User: The target is leukocyte cell-derived chemotaxin-2: LHVLLLHNFLYTEICLSCFSFSVLAGPWANLCAGKSSNEIRTCDSHGCGQYTAQRNHRPHQGVDVLCSDGSTVYAPFSGMIVGQEKPYKNKNAINNGVRISGRGFCIKMFYIKPIKYKGSIKKGEKLGILLPLQKVYPGIQSHIHIENCDRSDPTVYL

The starting design is a 66-residue minibinder: QNNQGLSPAQRRRAYYQRQYQYLLALLREVQANGDDDDEDYIDRLFDQIDFMQFRLANDAEEEEAQ

Backbone model:
């Protein structure tokens, strides 16, 4: 008879999903000079900045943290700058960024001219300078784009 | 505004038109290649294309208002 309702198996699977969210709670450093906190871009004529905000292809794969053009950008945690990460295949004024790994995190940060493309970096150390978003997207809330390498939601760490 | 028959607004519109066509061609090329990493670039190409369409629409409204 196929009436064996194994609802205990479903109960167990749901409990495993509940644990993954609450395990990672460490705060990242402020990313942008002159800011008192990591403030997330709201909405403007170019879209919204939160994780999974609507886009024309896939939902937003990271979070936009407010930062003025030309501001110093800092590393969120200690680790290694692994390499360059360019967000675009074509040339534009903001096509630069880096990948950073350390402390159990792997992230990409876009729209930054970094001080270096490889080597150690400490939490709160100068990472680079924010490139001129206003030249590419006039009227956008200027920001750093930050995403986890696995595309999970980084908001809890900001 | 007189330089070779194009105003500054007309030059900006021509630039956006060229960028728009270039981005569409690049999107077709990227989609044809099928690389696993290409989805991230496709996301960003759509954003750039949307911005060019936005600029082309706004420039038309500015010219009509003048």
């Amino acid at each position: 008879l196929h009436v064996l309702l194994l609802h205990n198996f479903l109960y167990t699977e749901i409990c495993l999903s509940c644990f993954s969210f609450s395990v990672l709670a460490g705060p990242w450093a402020n990313l942008c000079a002159g800011k008192s906190s990591n403030e997330i871009r709201t909405c403007d004529s170019h879209g919204c900045g939160q994780y999974t905000a609507q886009r024309n292809h896939r939902p937003h794969q990271g979070v936009d943290v407010l930062c003025s053009d030309g501001s110093t950008v800092y590393a969120p945690f200690s680790g290694m700058i692994v390499g360059q990460e360019k967000p675009y295949k074509n040339k534009n004024a903001i096509n630069n960024g880096v990948r950073i790994s350390g402390r159990g995190f792997c992230i990409k940060m876009f729209y930054i001219k970094p001080i270096k493309y490889k080597g150690s970096i400490k939490k709160g150390e100068k990472l680079g300078i924010l490139l001129p978003l206003q030249k590419v997207y006039p009227g956008i809330q200027s920001h750093i784009h930050i995403e986890n390498c696995d595309r999970s939601d980084p908001t809890v760490y900001l | 505004q007189n330089n070779q028959g194009l105003s500054p607004a007309q030059r900006r519109r021509a630039y956006y038109q060229r960028q728009y066509q270039y981005l569409l061609a690049l999107l077709r090329e990227v989609q044809a290649n099928g690389d696993d990493d290409d989805e991230d670039y496709i996301d960003r190409l759509f954003d750039q294309i949307d911005f060019m369409q936005f600029r082309l629409a706004n420039d038309a409204e500015e010219e009509e208002a003048q």

How does it sit on the target?

Reply: The prediction finds no reliable placement for this helical binder. All structures and binding outcomes here are computed, not measured. Each variant is compared with the parent sequence, the best design so far.

User: Does Ile42Val/Phe46Tyr, in the binder's second helix, leave binding unchanged?

Reply: No, predicted binding goes down. Trimming one side chain and adding a hydroxyl to another yields no settled pose, so the parent stays.

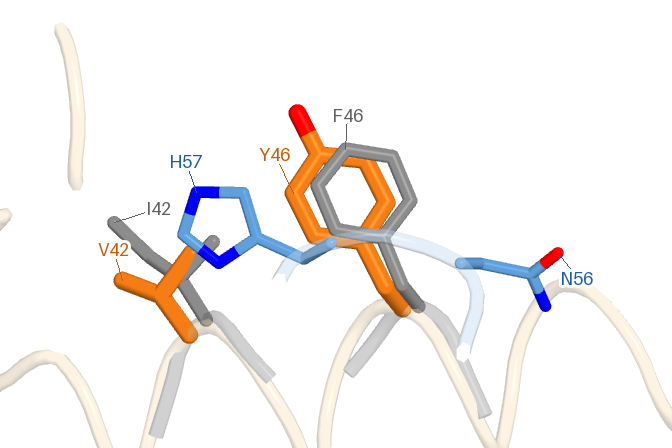
Ile42Val/Phe46Tyr near target Asn56 and His57, with old side chains gray, new ones orange and target residues blue. Here and below, any dashes link polar atoms that lie close in one sampled model; some don't hold up in repeat predictions, and the text doesn't count them.

User: Is Asp43Asn/Arg44Asn/Gln48His, on the same helix, better, worse or a tie?

Reply: Worse, as modelled. Two opposite charges become neutral amides and histidine replaces glutamine, but there are no dependable contacts to explain the loss.

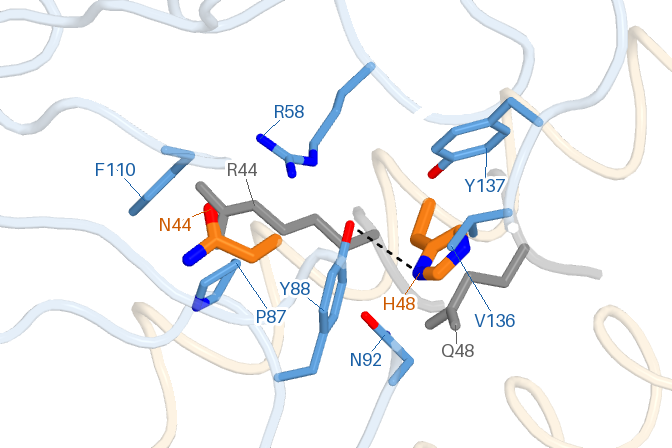
Arg44Asn/Gln48His with target Pro87, Tyr88 and Tyr137.

User: Is binding impaired by Ile42Met/Phe51Arg, which trades a second-helix aromatic ring for a positive charge?

Reply: Yes, it is predicted to be impaired, and the binder's position remains uncertain.

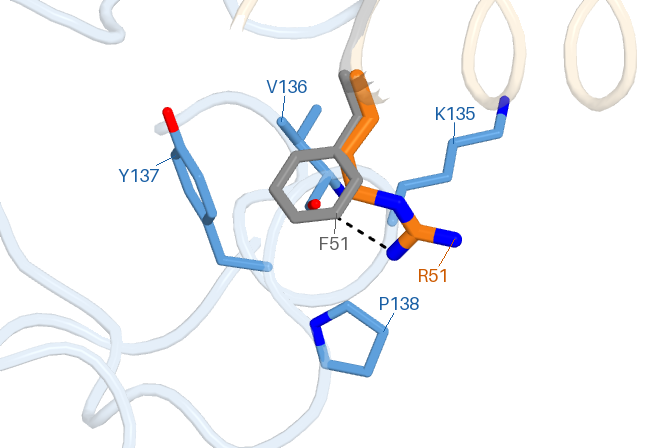
Phe51Arg overlaid near target Val136, Tyr137 and Pro138.

User: What's the likely effect of Ile42Met/Phe51Tyr/Glu64Ala, which keeps that ring and removes an acid near the helix end?

Reply: Likely a loss in binding, again without a clear pose. Ile42Met recurs, but is never tested alone.

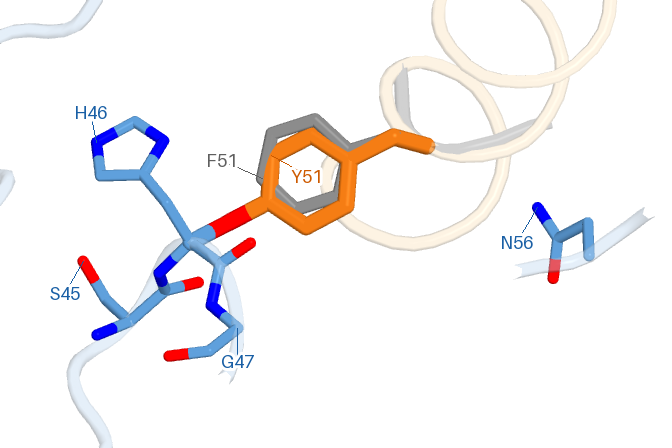
Phe51Tyr overlaid near target Ser45, His46 and Asn56.

User: Does Ile42Thr/Phe54Ile, also in the second helix, leave binding unchanged?

Reply: No, computed binding drops and placement stays unresolved. Both new side chains branch near the backbone, which helices tend to dislike, though the old Ile42 does too.

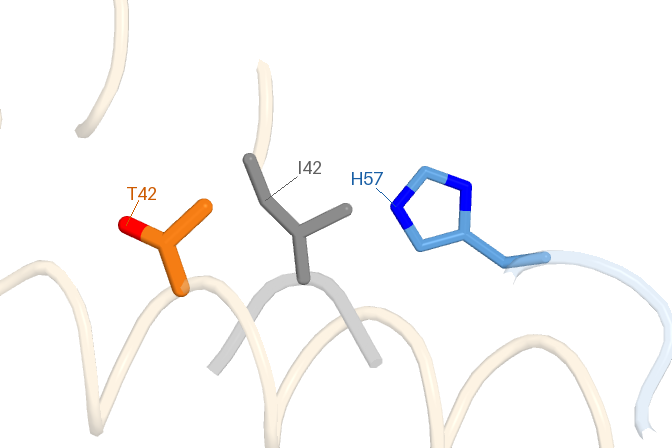
Ile42Thr with target His57.

User: How would you tag Tyr22Arg/Tyr41Phe/Gln48Phe, spanning both helices: better, worse or tie?

Reply: Worse, by prediction. The first helix gains a charge and the second grows more hydrophobic, with no trustworthy interface resulting.

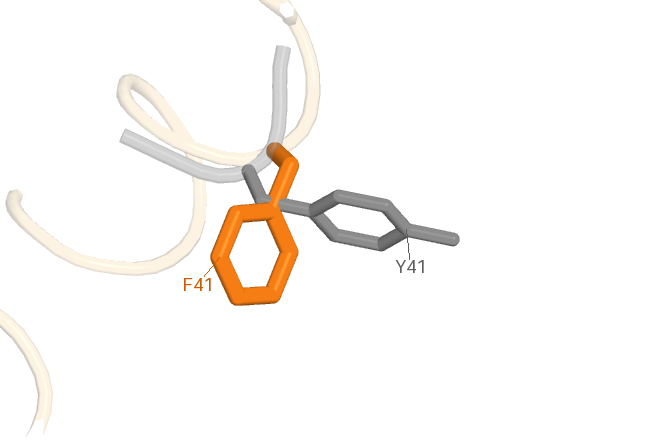
Tyr41Phe overlaid, with no target residue close enough to draw.

User: Is binding impaired by Tyr41Asn/Phe46Asp?

Reply: Yes, modelled binding suffers. Two second-helix aromatics become small polar residues, and the binder still has no definite site. The starting design remains the parent.

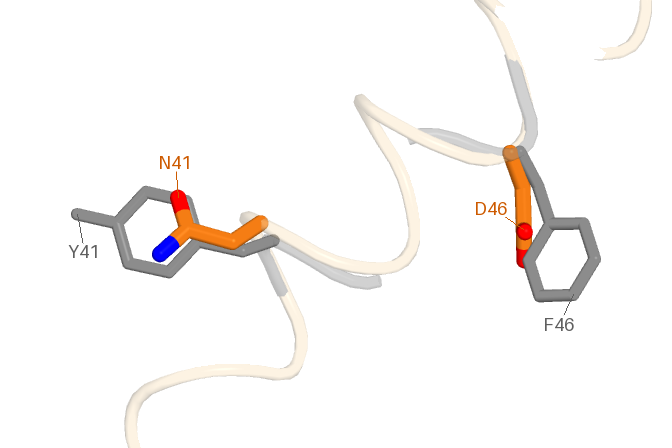
Tyr41Asn/Phe46Asp overlaid, with no target residue in drawing range.

User: What's the likely effect of Arg44Asn/Gln53Glu in the second helix?

Reply: Likely a gain in binding, and this becomes the parent sequence. A defined pose appears: binder Asn44 hydrogen-bonds to the backbone of target Pro87 and rests against Pro87 and Tyr88, while binder Glu53 hydrogen-bonds to target Asn56. A more negative helix may suit this arginine-rich surface, though the two mutations' contributions cannot be separated.

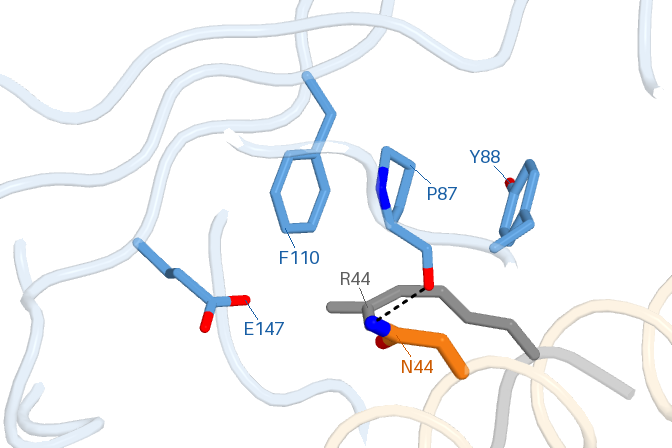
Arg44Asn with target Pro87, Tyr88 and Phe110.

User: Binder Asp43 now forms salt bridges with target Arg58 and Arg151, and binder Phe54 lies against target His46, Gly47, Arg55 and Asn56. Does Asp43Asn/Phe54Ala leave binding unchanged?

Reply: Yes, predicted binding is about the same, so the parent stays. Asn43 hydrogen-bonds to target Arg58, and Ala54 reaches only target His46. Several polar contacts elsewhere vanish, perhaps partly offset by a new hydrogen bond from binder Asn58 to target Ser45.

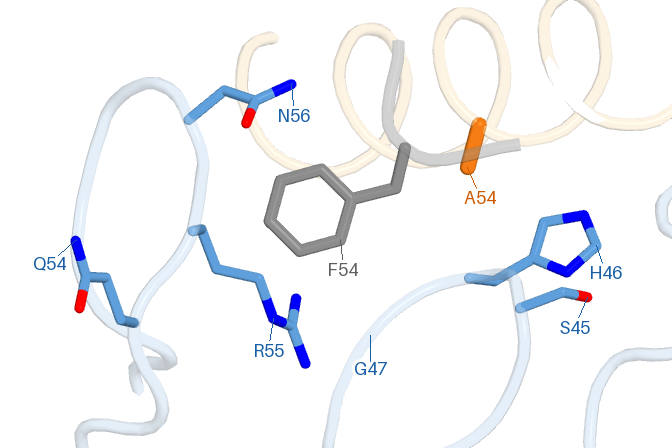
Phe54Ala with target His46, Gly47, Arg55 and Asn56.

User: On the first helix, Tyr15 hydrogen-bonds to target Val136, and Tyr16 to target His46 and Pro138. On the second, Asp50 bonds to target Asn56 and His57. Is binding impaired by Tyr15Glu/Tyr16Glu/Asp50Met?

Reply: Yes, severely in the prediction, which no longer settles on a pose. The glutamates probably lack the tyrosines' reach, and methionine cannot replace aspartate's hydrogen bonds.

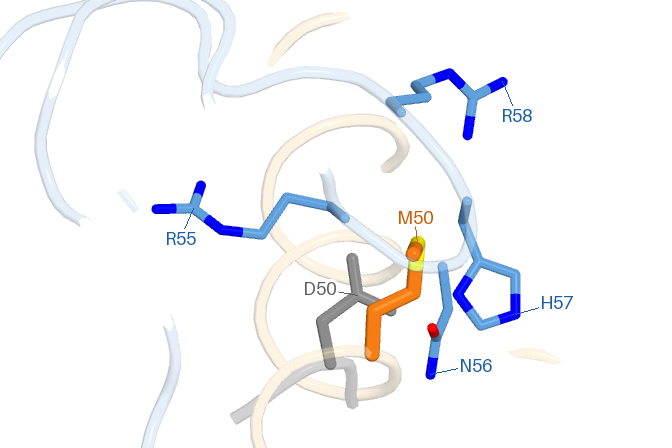
Asp50Met on the parent's pose, with target Arg55, Asn56 and His57.

User: Binder Gln48 touches target Tyr88 and hydrogen-bonds to target Asn90. What's the likely effect of changing it along with Asp50, in Gln48Phe/Asp50Arg?

Reply: Likely a large loss in binding, with no reliable pose. Phenylalanine gives up a hydrogen bond, and arginine may crowd the target loop and repel its Arg55 and Arg58.

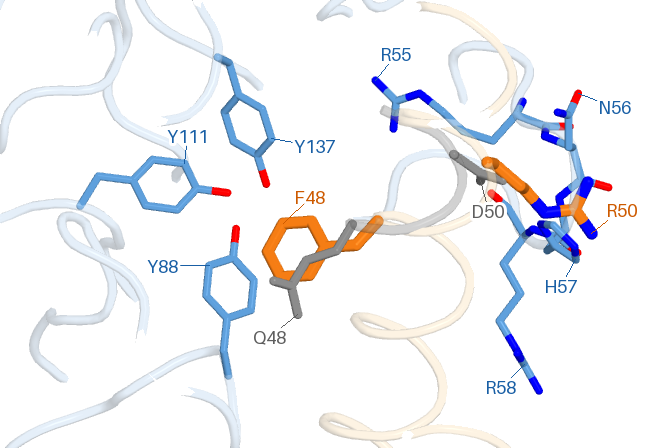
Gln48Phe/Asp50Arg on the parent's pose, with target Arg55, His57, Arg58 and Tyr88.

User: Binder Tyr15 bonds to the backbone of target Val136, and Asp38, in the binder's loop, pairs with target Lys89. Does Tyr15Phe/Asp38Trp leave binding unchanged?

Reply: No, expected binding falls sharply and the placement becomes uncertain. Losing the hydroxyl, losing the salt bridge or adding a bulky ring could each be responsible.

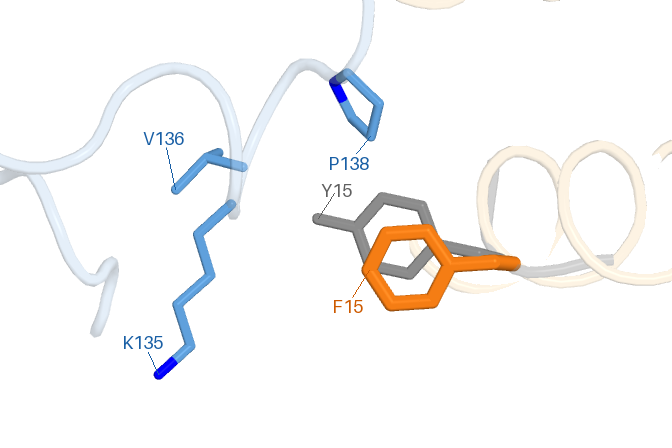
Tyr15Phe on the parent's pose, with target Lys135, Val136 and Pro138.

User: First-helix Leu26 touches target Asn90, while binder Phe51 nestles among target His46, Tyr137 and Ile140. Is Leu26Tyr/Phe51Tyr better, worse or a tie?

Reply: Far worse, as computed, with no clear docking. The partly hydrophobic patch around position 51 may reject a hydroxyl, or tyrosine may be too large at 26.

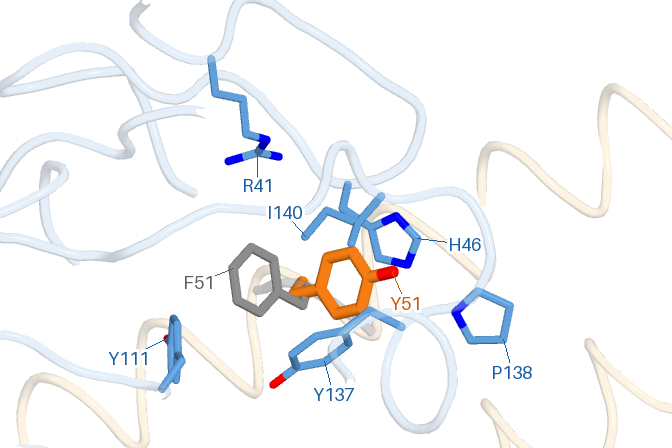
Phe51Tyr on the parent's pose, with target His46, Tyr137 and Ile140.

User: Binder Tyr41 lies along target Pro87, Tyr88 and Lys89, and binder Ile42 just grazes target Arg58. Is binding impaired by Tyr41Gln/Ile42Trp?

Reply: Yes, predicted binding is much weaker and the pose is lost. Glutamine probably covers that target loop less well than a ring, and tryptophan may not fit.

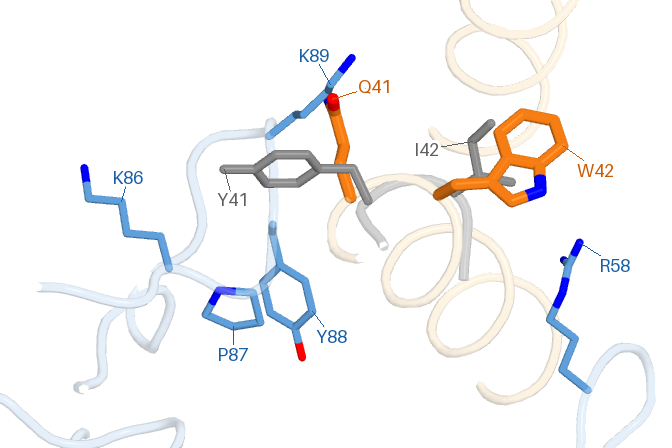
Tyr41Gln/Ile42Trp on the parent's pose, with target Arg58, Pro87, Tyr88 and Lys89.

User: Asp35 in the binder's loop has no steady partner, Asp43 pairs with target Arg58 and Arg151, and Gln48 meets target Tyr88 and Asn90. What's the likely effect of Asp35Glu/Asp43Asn/Gln48His?

Reply: Likely a large gain in binding, making this the new parent. The longer Glu35 takes over the salt bridge to target Lys89 from binder Asp38, and Asn43 hydrogen-bonds to target Arg58. His48 sits against target Tyr88 and Tyr137 and hydrogen-bonds to the latter, so a polar ring may suit that spot.

Asn43, Asn44 and His48 together fare worse in the starting design, which suggests their value depends on Glu35, Glu53 or both.

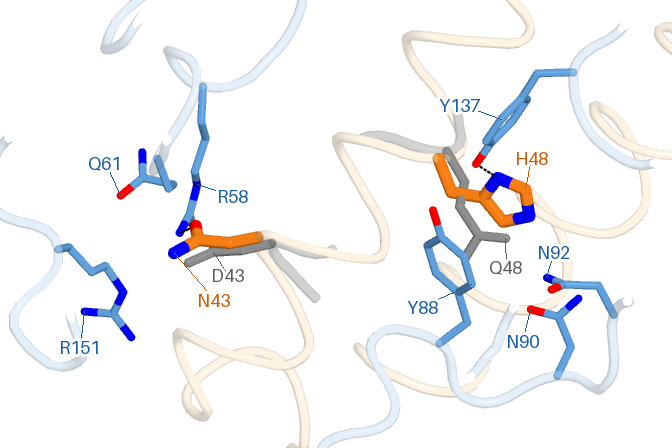
Asp43Asn/Gln48His with target Arg58, Gln61, Tyr88 and Tyr137.

User: Binder Asp40 forms salt bridges with target Lys108 and Arg151, though close to target Glu147. Binder Tyr41 touches target Lys89, and Asp47 pairs with target Arg55. Does Asp40Arg/Tyr41Ser/Asp47Thr leave binding unchanged?

Reply: No, modelled binding drops steeply, leaving no dependable pose. Reversing a charge beside two basic target residues is a plausible cause, but a ring and another salt bridge disappear too.

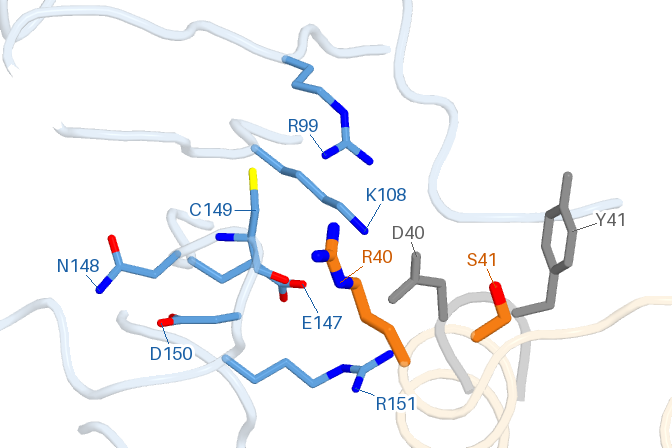
Asp40Arg/Tyr41Ser on the parent's pose, with target Lys108, Glu147 and Arg151.

User: Binder Phe51 still contacts target His46, Tyr137 and Ile140, and binder Asn58 bonds to the backbone of target Ser45. Is Phe51His/Asn58Met better, worse or a tie?

Reply: Worse in the prediction, though it still docks. His51 misses target Ile140, and Met58 touches target Ser45 without the hydrogen bond. Binder Tyr15 and Tyr16 also lose their bonds to target Val136 and His46, respectively, so the whole patch may loosen.

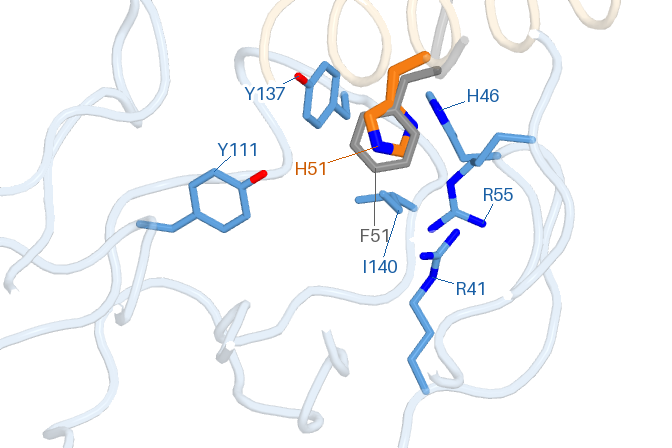
Phe51His with target His46, Tyr137 and Ile140.

User: Binder Leu26 now only brushes target Asn90, and Asp47 keeps its salt bridge with target Arg55. Is binding impaired by Leu26Glu/Asp47Asn?

Reply: Not at all; predicted binding is enhanced, and both mutations are kept. Glu26 lies against target Lys89 and hydrogen-bonds to target Asn90, while Asn47 holds target Arg55 through a hydrogen bond. The binder's own Arg55 gains a bond to the backbone of target Pro138. Glutamate probably suits the polar loop better than leucine, though either mutation could drive the gain.

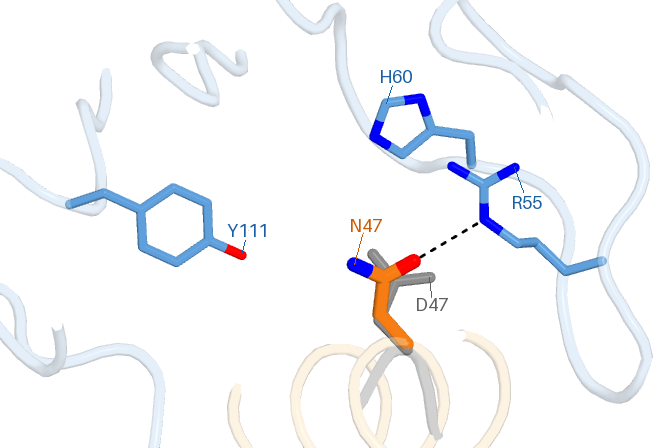
Asp47Asn with target Arg55, His60 and Tyr111.

User: Which design is best overall?

Reply: The one carrying Leu26Glu/Asp35Glu/Asp43Asn/Arg44Asn/Asp47Asn/Gln48His/Gln53Glu: QNNQGLSPAQRRRAYYQRQYQYLLAELREVQANGEDDDEDYINNLFNHIDFMEFRLANDAEEEEAQ

Its predicted binding is far better than the starting design's, and its interface is confidently modelled, although Glu35's salt bridge is no longer among the contacts.

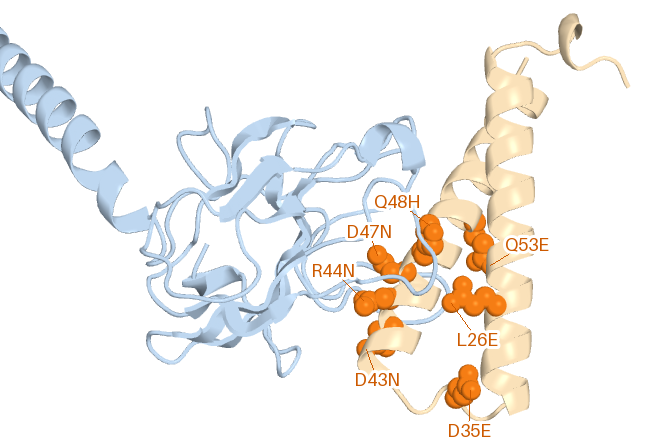
The final complex, with the target pale blue, the binder pale orange and the mutated side chains as orange spheres.

User: What does this target want from a binder?

Reply: The predictions favor a second helix that offers acids and amides to the target's basic and polar residues. Binder Glu39 and Asn43 meet target Arg58, Asp40 meets target Lys108 and Arg151, and Asn44 bonds to the backbone of target Pro87. Asp50 and Glu53 engage the target's Asn56 loop. Not every salt bridge is needed, since asparagine serves at 43 and 47.

They also favor rings on the binder: Phe51 against target His46, Tyr137 and Ile140, His48 against target Tyr88 and Tyr137, and Tyr41 beside target Lys89. On the first helix, Tyr15 and Tyr16 bond to the target backbone, and Glu26 reaches target Asn90. Binder Phe54 appears more dispensable.

They disfavor variants with arginine at 40 or 50, methionine at 50, a more polar residue at 51, or replacements for Tyr15 or Tyr41. Because every variant combines mutations, these preferences are inferred from groups of changes.